Edits to a minibinder for a SarA/Rot family regulator

The target was a SarA/Rot family transcriptional regulator from Mammaliicoccus sciuri, or possibly one domain of it.

Target sequence: MIEHKNELLKFNYLNFQVKKILKKNYALNIYHLKILKFINDNQKRKKFTALDFKEVLRINQTMLTHVISYLHDLNYYKKERLKQDERKITLIVETRHKMKISQLINQIELDFKSNLNEISTHVNSNYCIDYAIEVNSMIS

Starting binder sequence: GRGEDEDEDEEEDEEEEKLFTGKQLRNYLRLSAGQSNAERIAFIDEEIAEYEALAAAGVTARFYRQSVRAYRRMRRFFARRLAAEQ

Every structure and effect described here came from a prediction model, and real binding may differ.

The first round tried p.Phe20Tyr, in the binder's first helix. Phe20 lay against the target's Gln103 and Gln107 and made a backbone hydrogen bond to Gln103. On this prediction, the edit made binding much weaker. The tyrosine kept only the packing on Gln103, and the binder's Arg62 lost its backbone bond to the target's Asn25. Perhaps the added hydroxyl left the ring unable to sit as before.

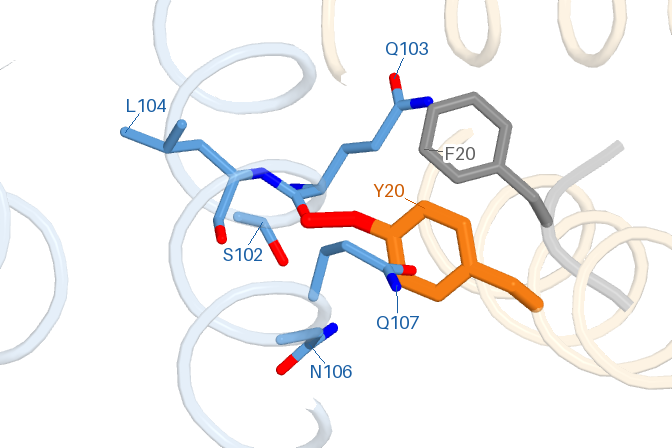
Here p.Phe20Tyr is shown with the old side chain in gray, the new one in orange, and target residues including Gln103 and Gln107 in blue. Throughout, dashed lines are the polar contacts of just the one model drawn; some don't hold up in repeat predictions, and the text doesn't count them.

Round two, p.Glu47Leu, moved to the second helix, where Glu47 formed salt bridges with the target's Arg96 and Lys100. Against the parent sequence, the best design so far, predicted binding was far worse. Leucine merely rested on Lys100, and several contacts elsewhere dropped away. A purely greasy side chain probably made a poor neighbor for two charged groups.

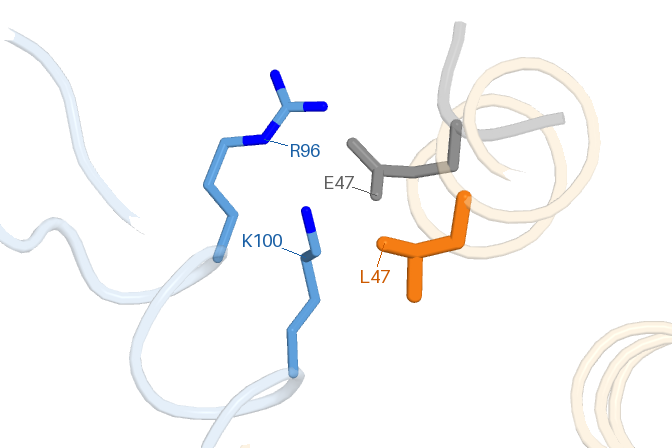
The site of p.Glu47Leu is drawn with the target's Arg96 and Lys100.

One helical turn along came p.Glu50Lys. Glu50 also paired with the target's Arg96 and Lys100. With this edit, computed affinity worsened sharply. The lysine lay against the target's Asn75 instead, and the binder's Glu47 lost its bridge to Arg96. Reversing the charge removed an attraction and may have added repulsion.

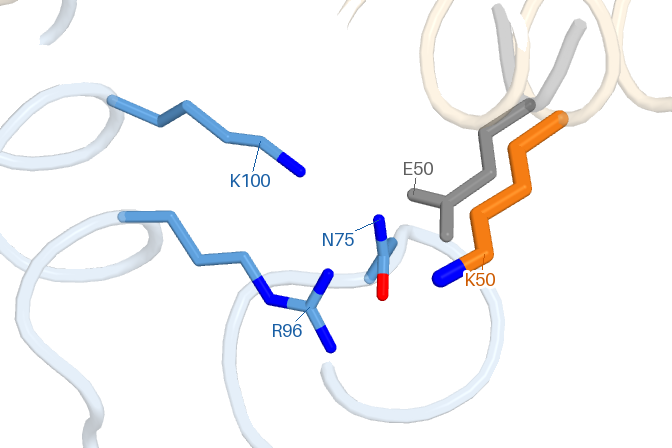
This view of p.Glu50Lys includes the target's Asn75, Arg96 and Lys100.

Round four returned to the other glutamate bridging the target's Arg96 and Lys100, with p.Glu47Tyr. Under this edit, predicted affinity held roughly steady. Tyrosine packed against both residues and hydrogen bonded to the backbone of Arg96. So a negative charge was dispensable here, apparently because tyrosine offered a broad face and a polar tip, which leucine lacked.

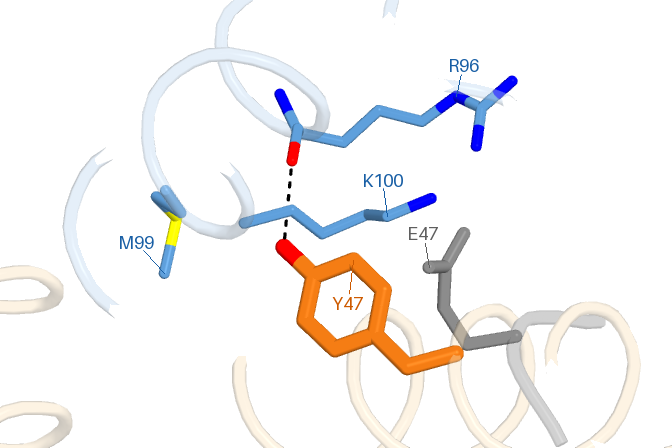
The target's Arg96, Met99 and Lys100 accompany p.Glu47Tyr.

Next was p.Tyr64Ile, in the third helix. Tyr64 nestled against the target's Tyr26 and Tyr76, hydrogen bonding to the backbone of the former and also to the latter. The variant was predicted to bind far more loosely than the parent sequence. Isoleucine found no lasting contact with the target, presumably because it had neither the reach of the ring nor a hydroxyl.

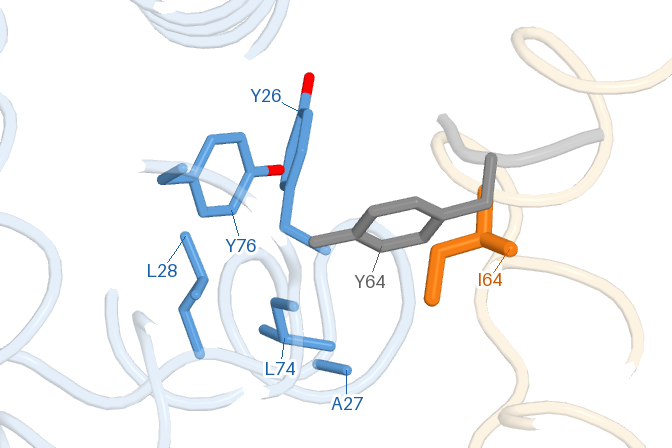
Target residues around p.Tyr64Ile include Tyr26, Leu74 and Tyr76.

Round six changed the neighboring residue, with p.Phe63Ile. Phe63 sat among the target's Tyr26, Gln103 and Leu104, while its backbone bonded to that of Asn25. In the model, the edit disfavored complex formation. Isoleucine kept the backbone bond and touched Tyr26, Leu104 and Gln107, but the binder's Tyr64 lost its hold on Tyr26. The smaller, branched side chain seemed only a partial substitute for a flat ring.

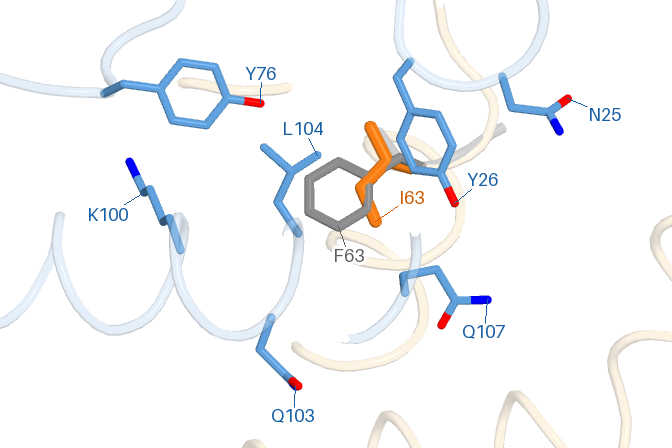
For p.Phe63Ile, the target residues drawn include Tyr26, Gln103, Leu104 and Gln107.

Then came p.Arg62Pro, also in the third helix. Arg62 made a salt bridge to the target's Asp111, and both packed against Asn25 and bonded to it backbone to backbone. The prediction was for much weaker binding, and the model could not place the binder reliably. Proline has no charge and no backbone amide hydrogen, and it restricts the chain, so any of these could have been responsible.

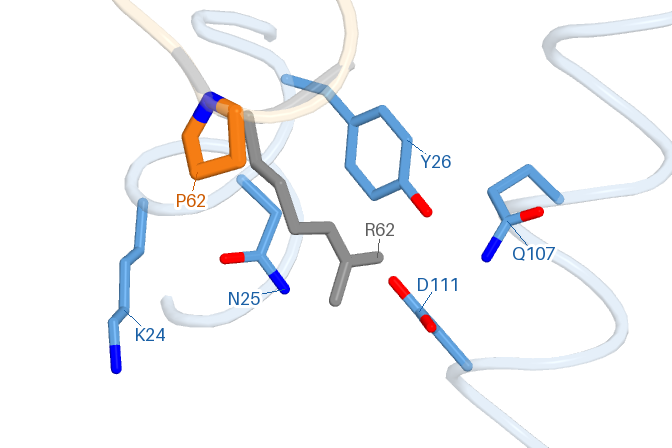
The surroundings of p.Arg62Pro include the target's Asn25, Tyr26 and Asp111.

Round eight was p.Leu54Tyr, in the second helix, where Leu54 leaned on the target's Leu74. Compared with the parent sequence, computed binding was about equivalent. Tyrosine kept that contact and added hydrogen bonds to the backbone of Leu74 and to Asn75. Elsewhere, the binder's Glu47 lost its bridge to the target's Lys100 and other contacts slipped, so gains and losses may have canceled.

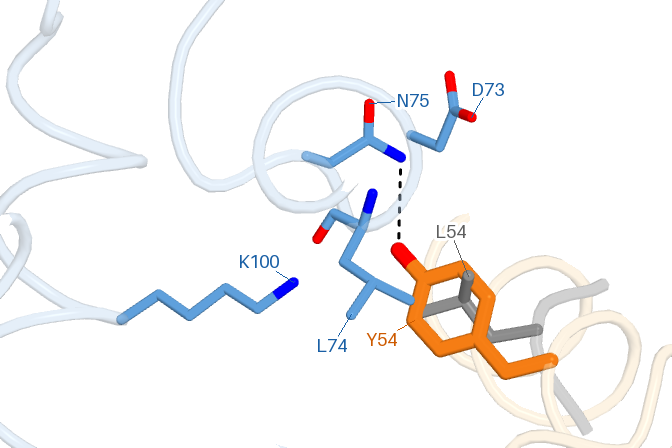
The target's Asp73, Leu74, Asn75 and Lys100 are shown around p.Leu54Tyr.

With p.Phe63Leu, round nine again replaced the ring lying among the target's Tyr26, Gln103 and Leu104. Predicted affinity worsened greatly, and no dependable arrangement of the complex emerged. Together with isoleucine, this suggested that hydrophobicity alone was not enough, though the contacts did not explain why leucine fared worse.

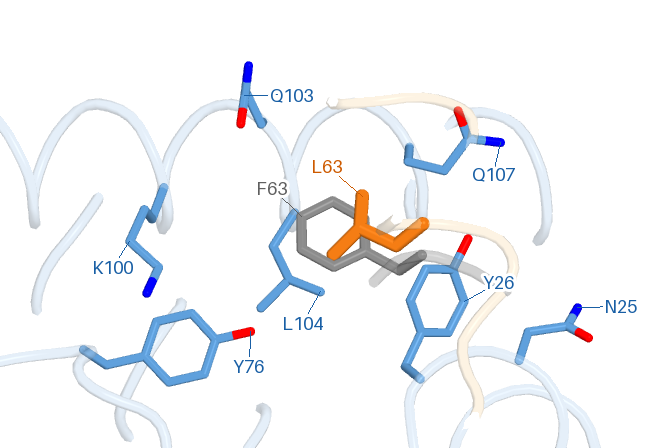
This close-up places p.Phe63Leu with target residues including Tyr26, Gln103 and Leu104.

Round ten, p.Glu50Ala, trimmed away a carboxylate that paired with the target's Arg96 and Lys100. Under this edit, modelled affinity went down steeply. The binder shifted, the alanine only grazed the target's Asp73 and Asn75, and the binder's Glu47 again let go of Arg96. Since a neutral residue was as unwelcome as a positive one, losing the salt bridges was probably damaging enough by itself.

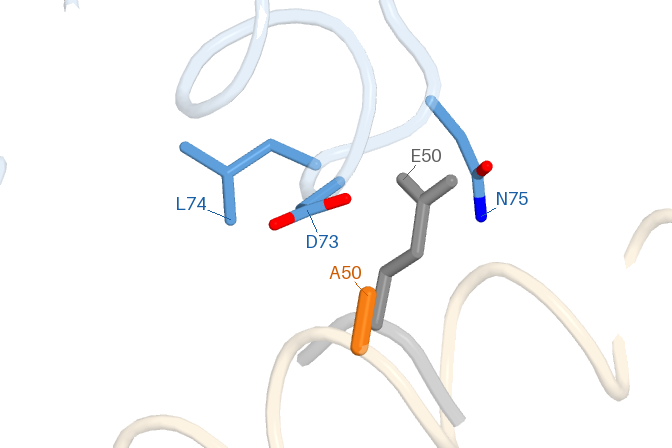
For p.Glu50Ala, the earlier binder is laid onto the new pose, with the target's Asp73, Leu74 and Asn75 drawn.

In round eleven, p.Phe63Gly removed the side chain that met the target's Tyr26, Gln103 and Leu104. This binder was expected to be far looser than the parent sequence, and its position on the target was uncertain. Glycine would leave that space empty and make the helix more flexible. All three replacements pointed toward a need for the aromatic ring.

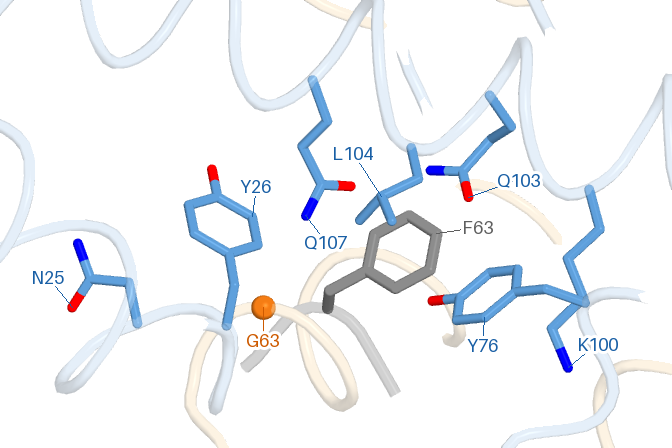
Here p.Phe63Gly appears with target residues including Asn25, Tyr26, Gln103 and Leu104.

Round twelve tried p.Phe20Ser, at the first-helix ring that rested on the target's Gln103 and Gln107. The edit was predicted to disfavor complex formation strongly. Serine just brushed Gln107, and the binder's Glu47 and Glu50 both lost their bridges to the target's Lys100. A small polar residue probably could not cover the surface that the ring had covered.

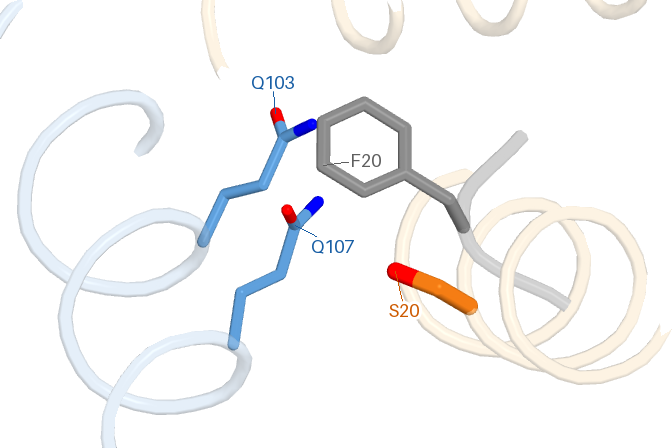
The target's Gln103 and Gln107 are drawn with p.Phe20Ser.

Farther along that helix came p.Tyr28Trp. Tyr28 lay on the target's Met99. On this prediction, the edit made binding weaker. Tryptophan still touched Met99, but the binder's Leu31 came off the target's Thr95, and the binder's Phe20 and Ala61 also lost contacts, with a couple gained elsewhere. The larger ring may have nudged the helix out of its fit.

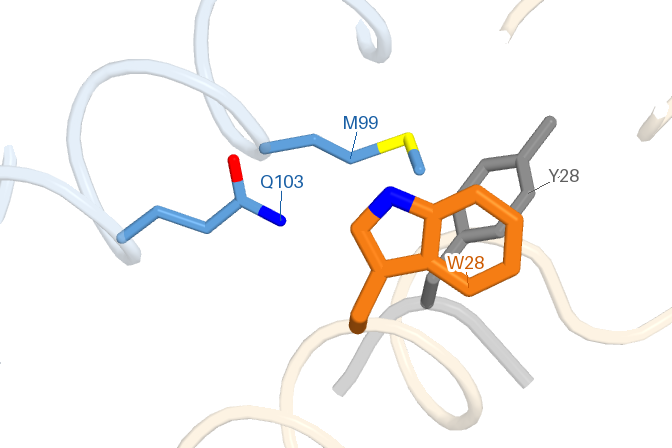
The earlier binder is superimposed on the new pose for p.Tyr28Trp, with the target's Met99 and Gln103.

Round fourteen was p.Tyr51Gln, in the second helix, where Tyr51 only skimmed the target's Lys100. Set beside the parent sequence, the variant was computed to bind about equally well. Glutamine made no persistent contact with the target, which suggested that the tyrosine had contributed little.

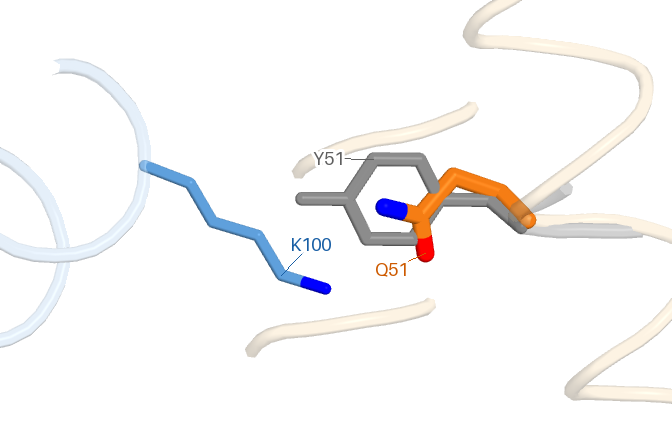
This view shows p.Tyr51Gln and the target's Lys100.

Next, p.Ala61Leu enlarged a third-helix residue that fitted against the target's Asn25 and Tyr26. Predicted affinity worsened markedly. Leucine met the target's Tyr26 and Ala27, and the binder shifted. Its first helix gained new contacts, but its Glu47 lost the bridge to the target's Lys100 and its Leu54 left the target's Leu74. There was probably little room for more than a methyl group in the original arrangement.

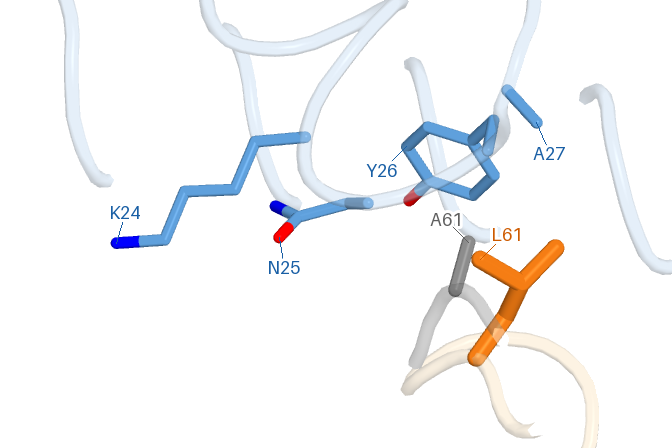
The target's Lys24, Asn25, Tyr26 and Ala27 are shown with p.Ala61Leu.

Round sixteen, p.Leu54Val, shortened the side chain resting on the target's Leu74. Under this edit, expected affinity stayed about level. Valine preserved the contact. With tyrosine also tolerated, this position seemed to care little about size. No edit had been kept to this point, so the parent sequence was still the starting design.

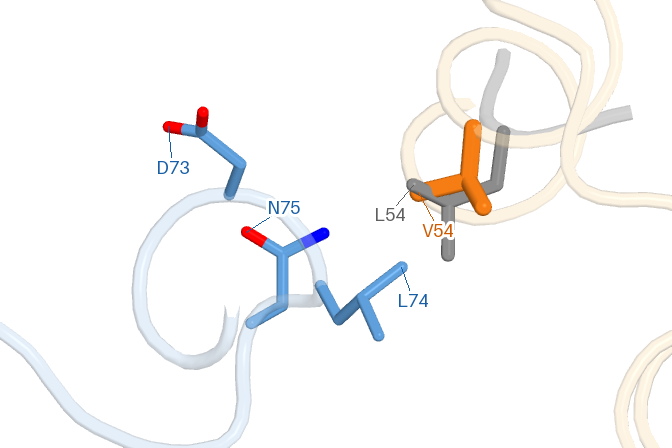
Here p.Leu54Val is drawn with the target's Asp73, Leu74 and Asn75.

Round seventeen brought p.Gln66Arg, in the third helix, where Gln66 was scarcely in contact with the target's Gln107. The variant was predicted to bind more tightly than the parent sequence. Arginine formed a hydrogen bond to Gln107, probably because its longer side chain could deliver a donor where glutamine fell short. The edit was carried forward into a new parent sequence.

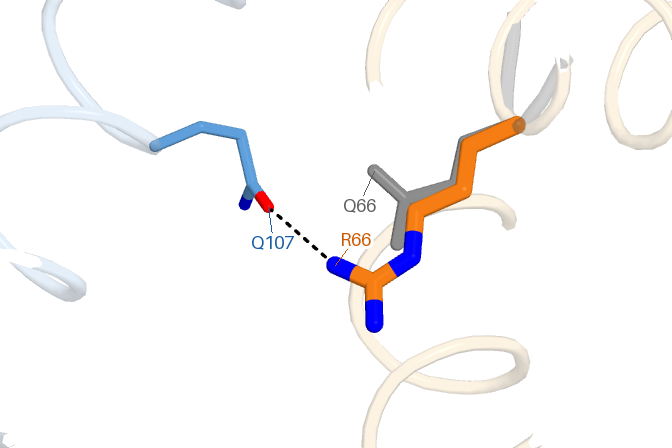
The close-up of p.Gln66Arg includes the target's Gln107.

On that background came p.Phe20Met, replacing the ring that packed on the target's Gln103 and Gln107. By the model's account, the edit strongly disfavored complex formation, and it was dropped. Methionine lay against the target's Gln107 and Leu110, leaving Gln103, and the binder's Glu16 came close to the like charge of the target's Asp111. As with tyrosine and serine, the replacement apparently could not reproduce the fit of a plain phenyl ring.

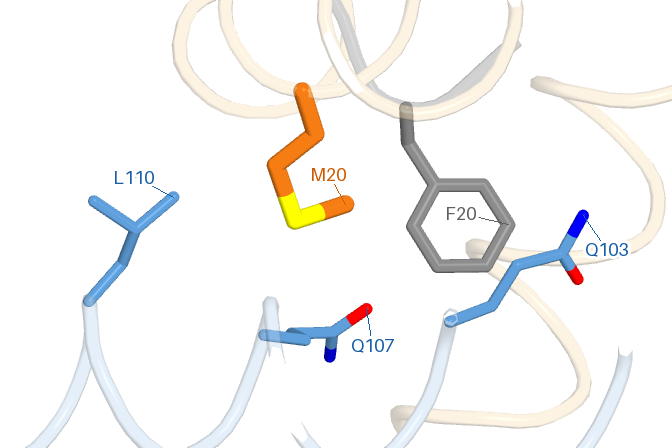
The target's Gln103, Gln107 and Leu110 accompany p.Phe20Met.

Round nineteen was p.Thr21Ala, at a first-helix residue that made no consistent contact with the target. On this prediction, the edit made binding stronger, and it was kept. Alanine did not engage the target either, yet the binder shifted. Its Glu16, Phe20 and Gln24 gained contacts with the target's Leu110, Asn106 and Ser102, respectively, while its Leu54 and Val59 left the target's Leu74. Alanine favors a helix more than threonine does and may have helped the first helix settle, but no direct contact explained the gain.

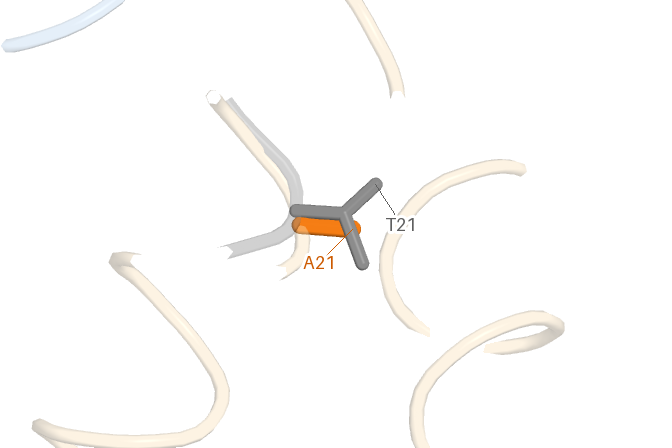
For p.Thr21Ala, the earlier binder is laid onto the new pose, with no target residue close enough to draw.

The best design overall was therefore p.Thr21Ala/p.Gln66Arg. It was predicted to bind far better than the starting design, with a confidently modelled interface.

Final binder sequence: GRGEDEDEDEEEDEEEEKLFAGKQLRNYLRLSAGQSNAERIAFIDEEIAEYEALAAAGVTARFYRRSVRAYRRMRRFFARRLAAEQ

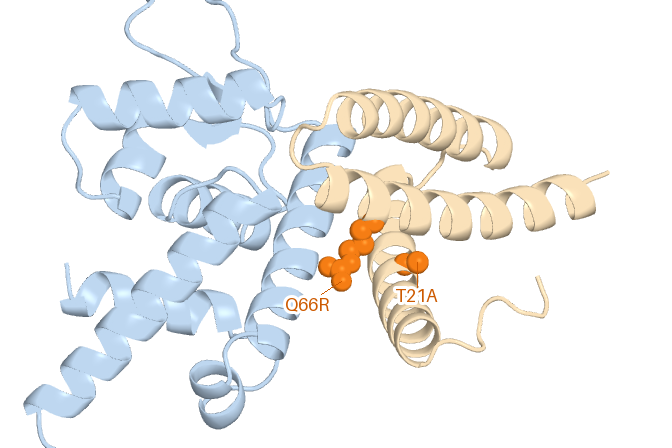
The whole final complex shows the target in pale blue and the binder in pale orange, with side chains that differ from the start as orange spheres.

So what did this target want? The predictions favored a binder that covered the target's helical face from Thr95 to Asp111, along with nearby Tyr26. Two binder phenylalanines stood out, since every replacement of either lowered predicted affinity. In the final design, Phe20 lay across the target's Gln103, Asn106 and Gln107, and Phe63 sat among the target's Tyr26, Lys100, Gln103, Leu104 and Gln107. The target's Met99 was surrounded by largely hydrophobic side chains, from the binder's Tyr28, Leu31, Phe43, Tyr71 and Met74.

Around that packing, the predictions favored polar groups with enough reach. The binder's Arg62 and Arg66 both ended up paired with the target's Asp111, and the binder's Tyr64 bonded to the target's Lys100. The binder's Gln24, Asn27, Arg30 and Ser67 added hydrogen bonds, though none of these four was tested. Alanine was preferred to threonine at binder position 21, even without touching the target.

In the starting arrangement, the predictions also favored an acid at binder position 50 and glutamate or tyrosine at 47, facing the target's Arg96 and Lys100. Those salt bridges were not among the final contacts, so that advice may depend on the pose. Binder positions 51 and 54 tolerated the changes tried. The predictions argued against replacing either key phenylalanine, giving up the tyrosine at 64, adding bulk at 28 or 61, putting proline at 62, or facing the target's basic pair with leucine at 47 or with lysine or alanine at 50.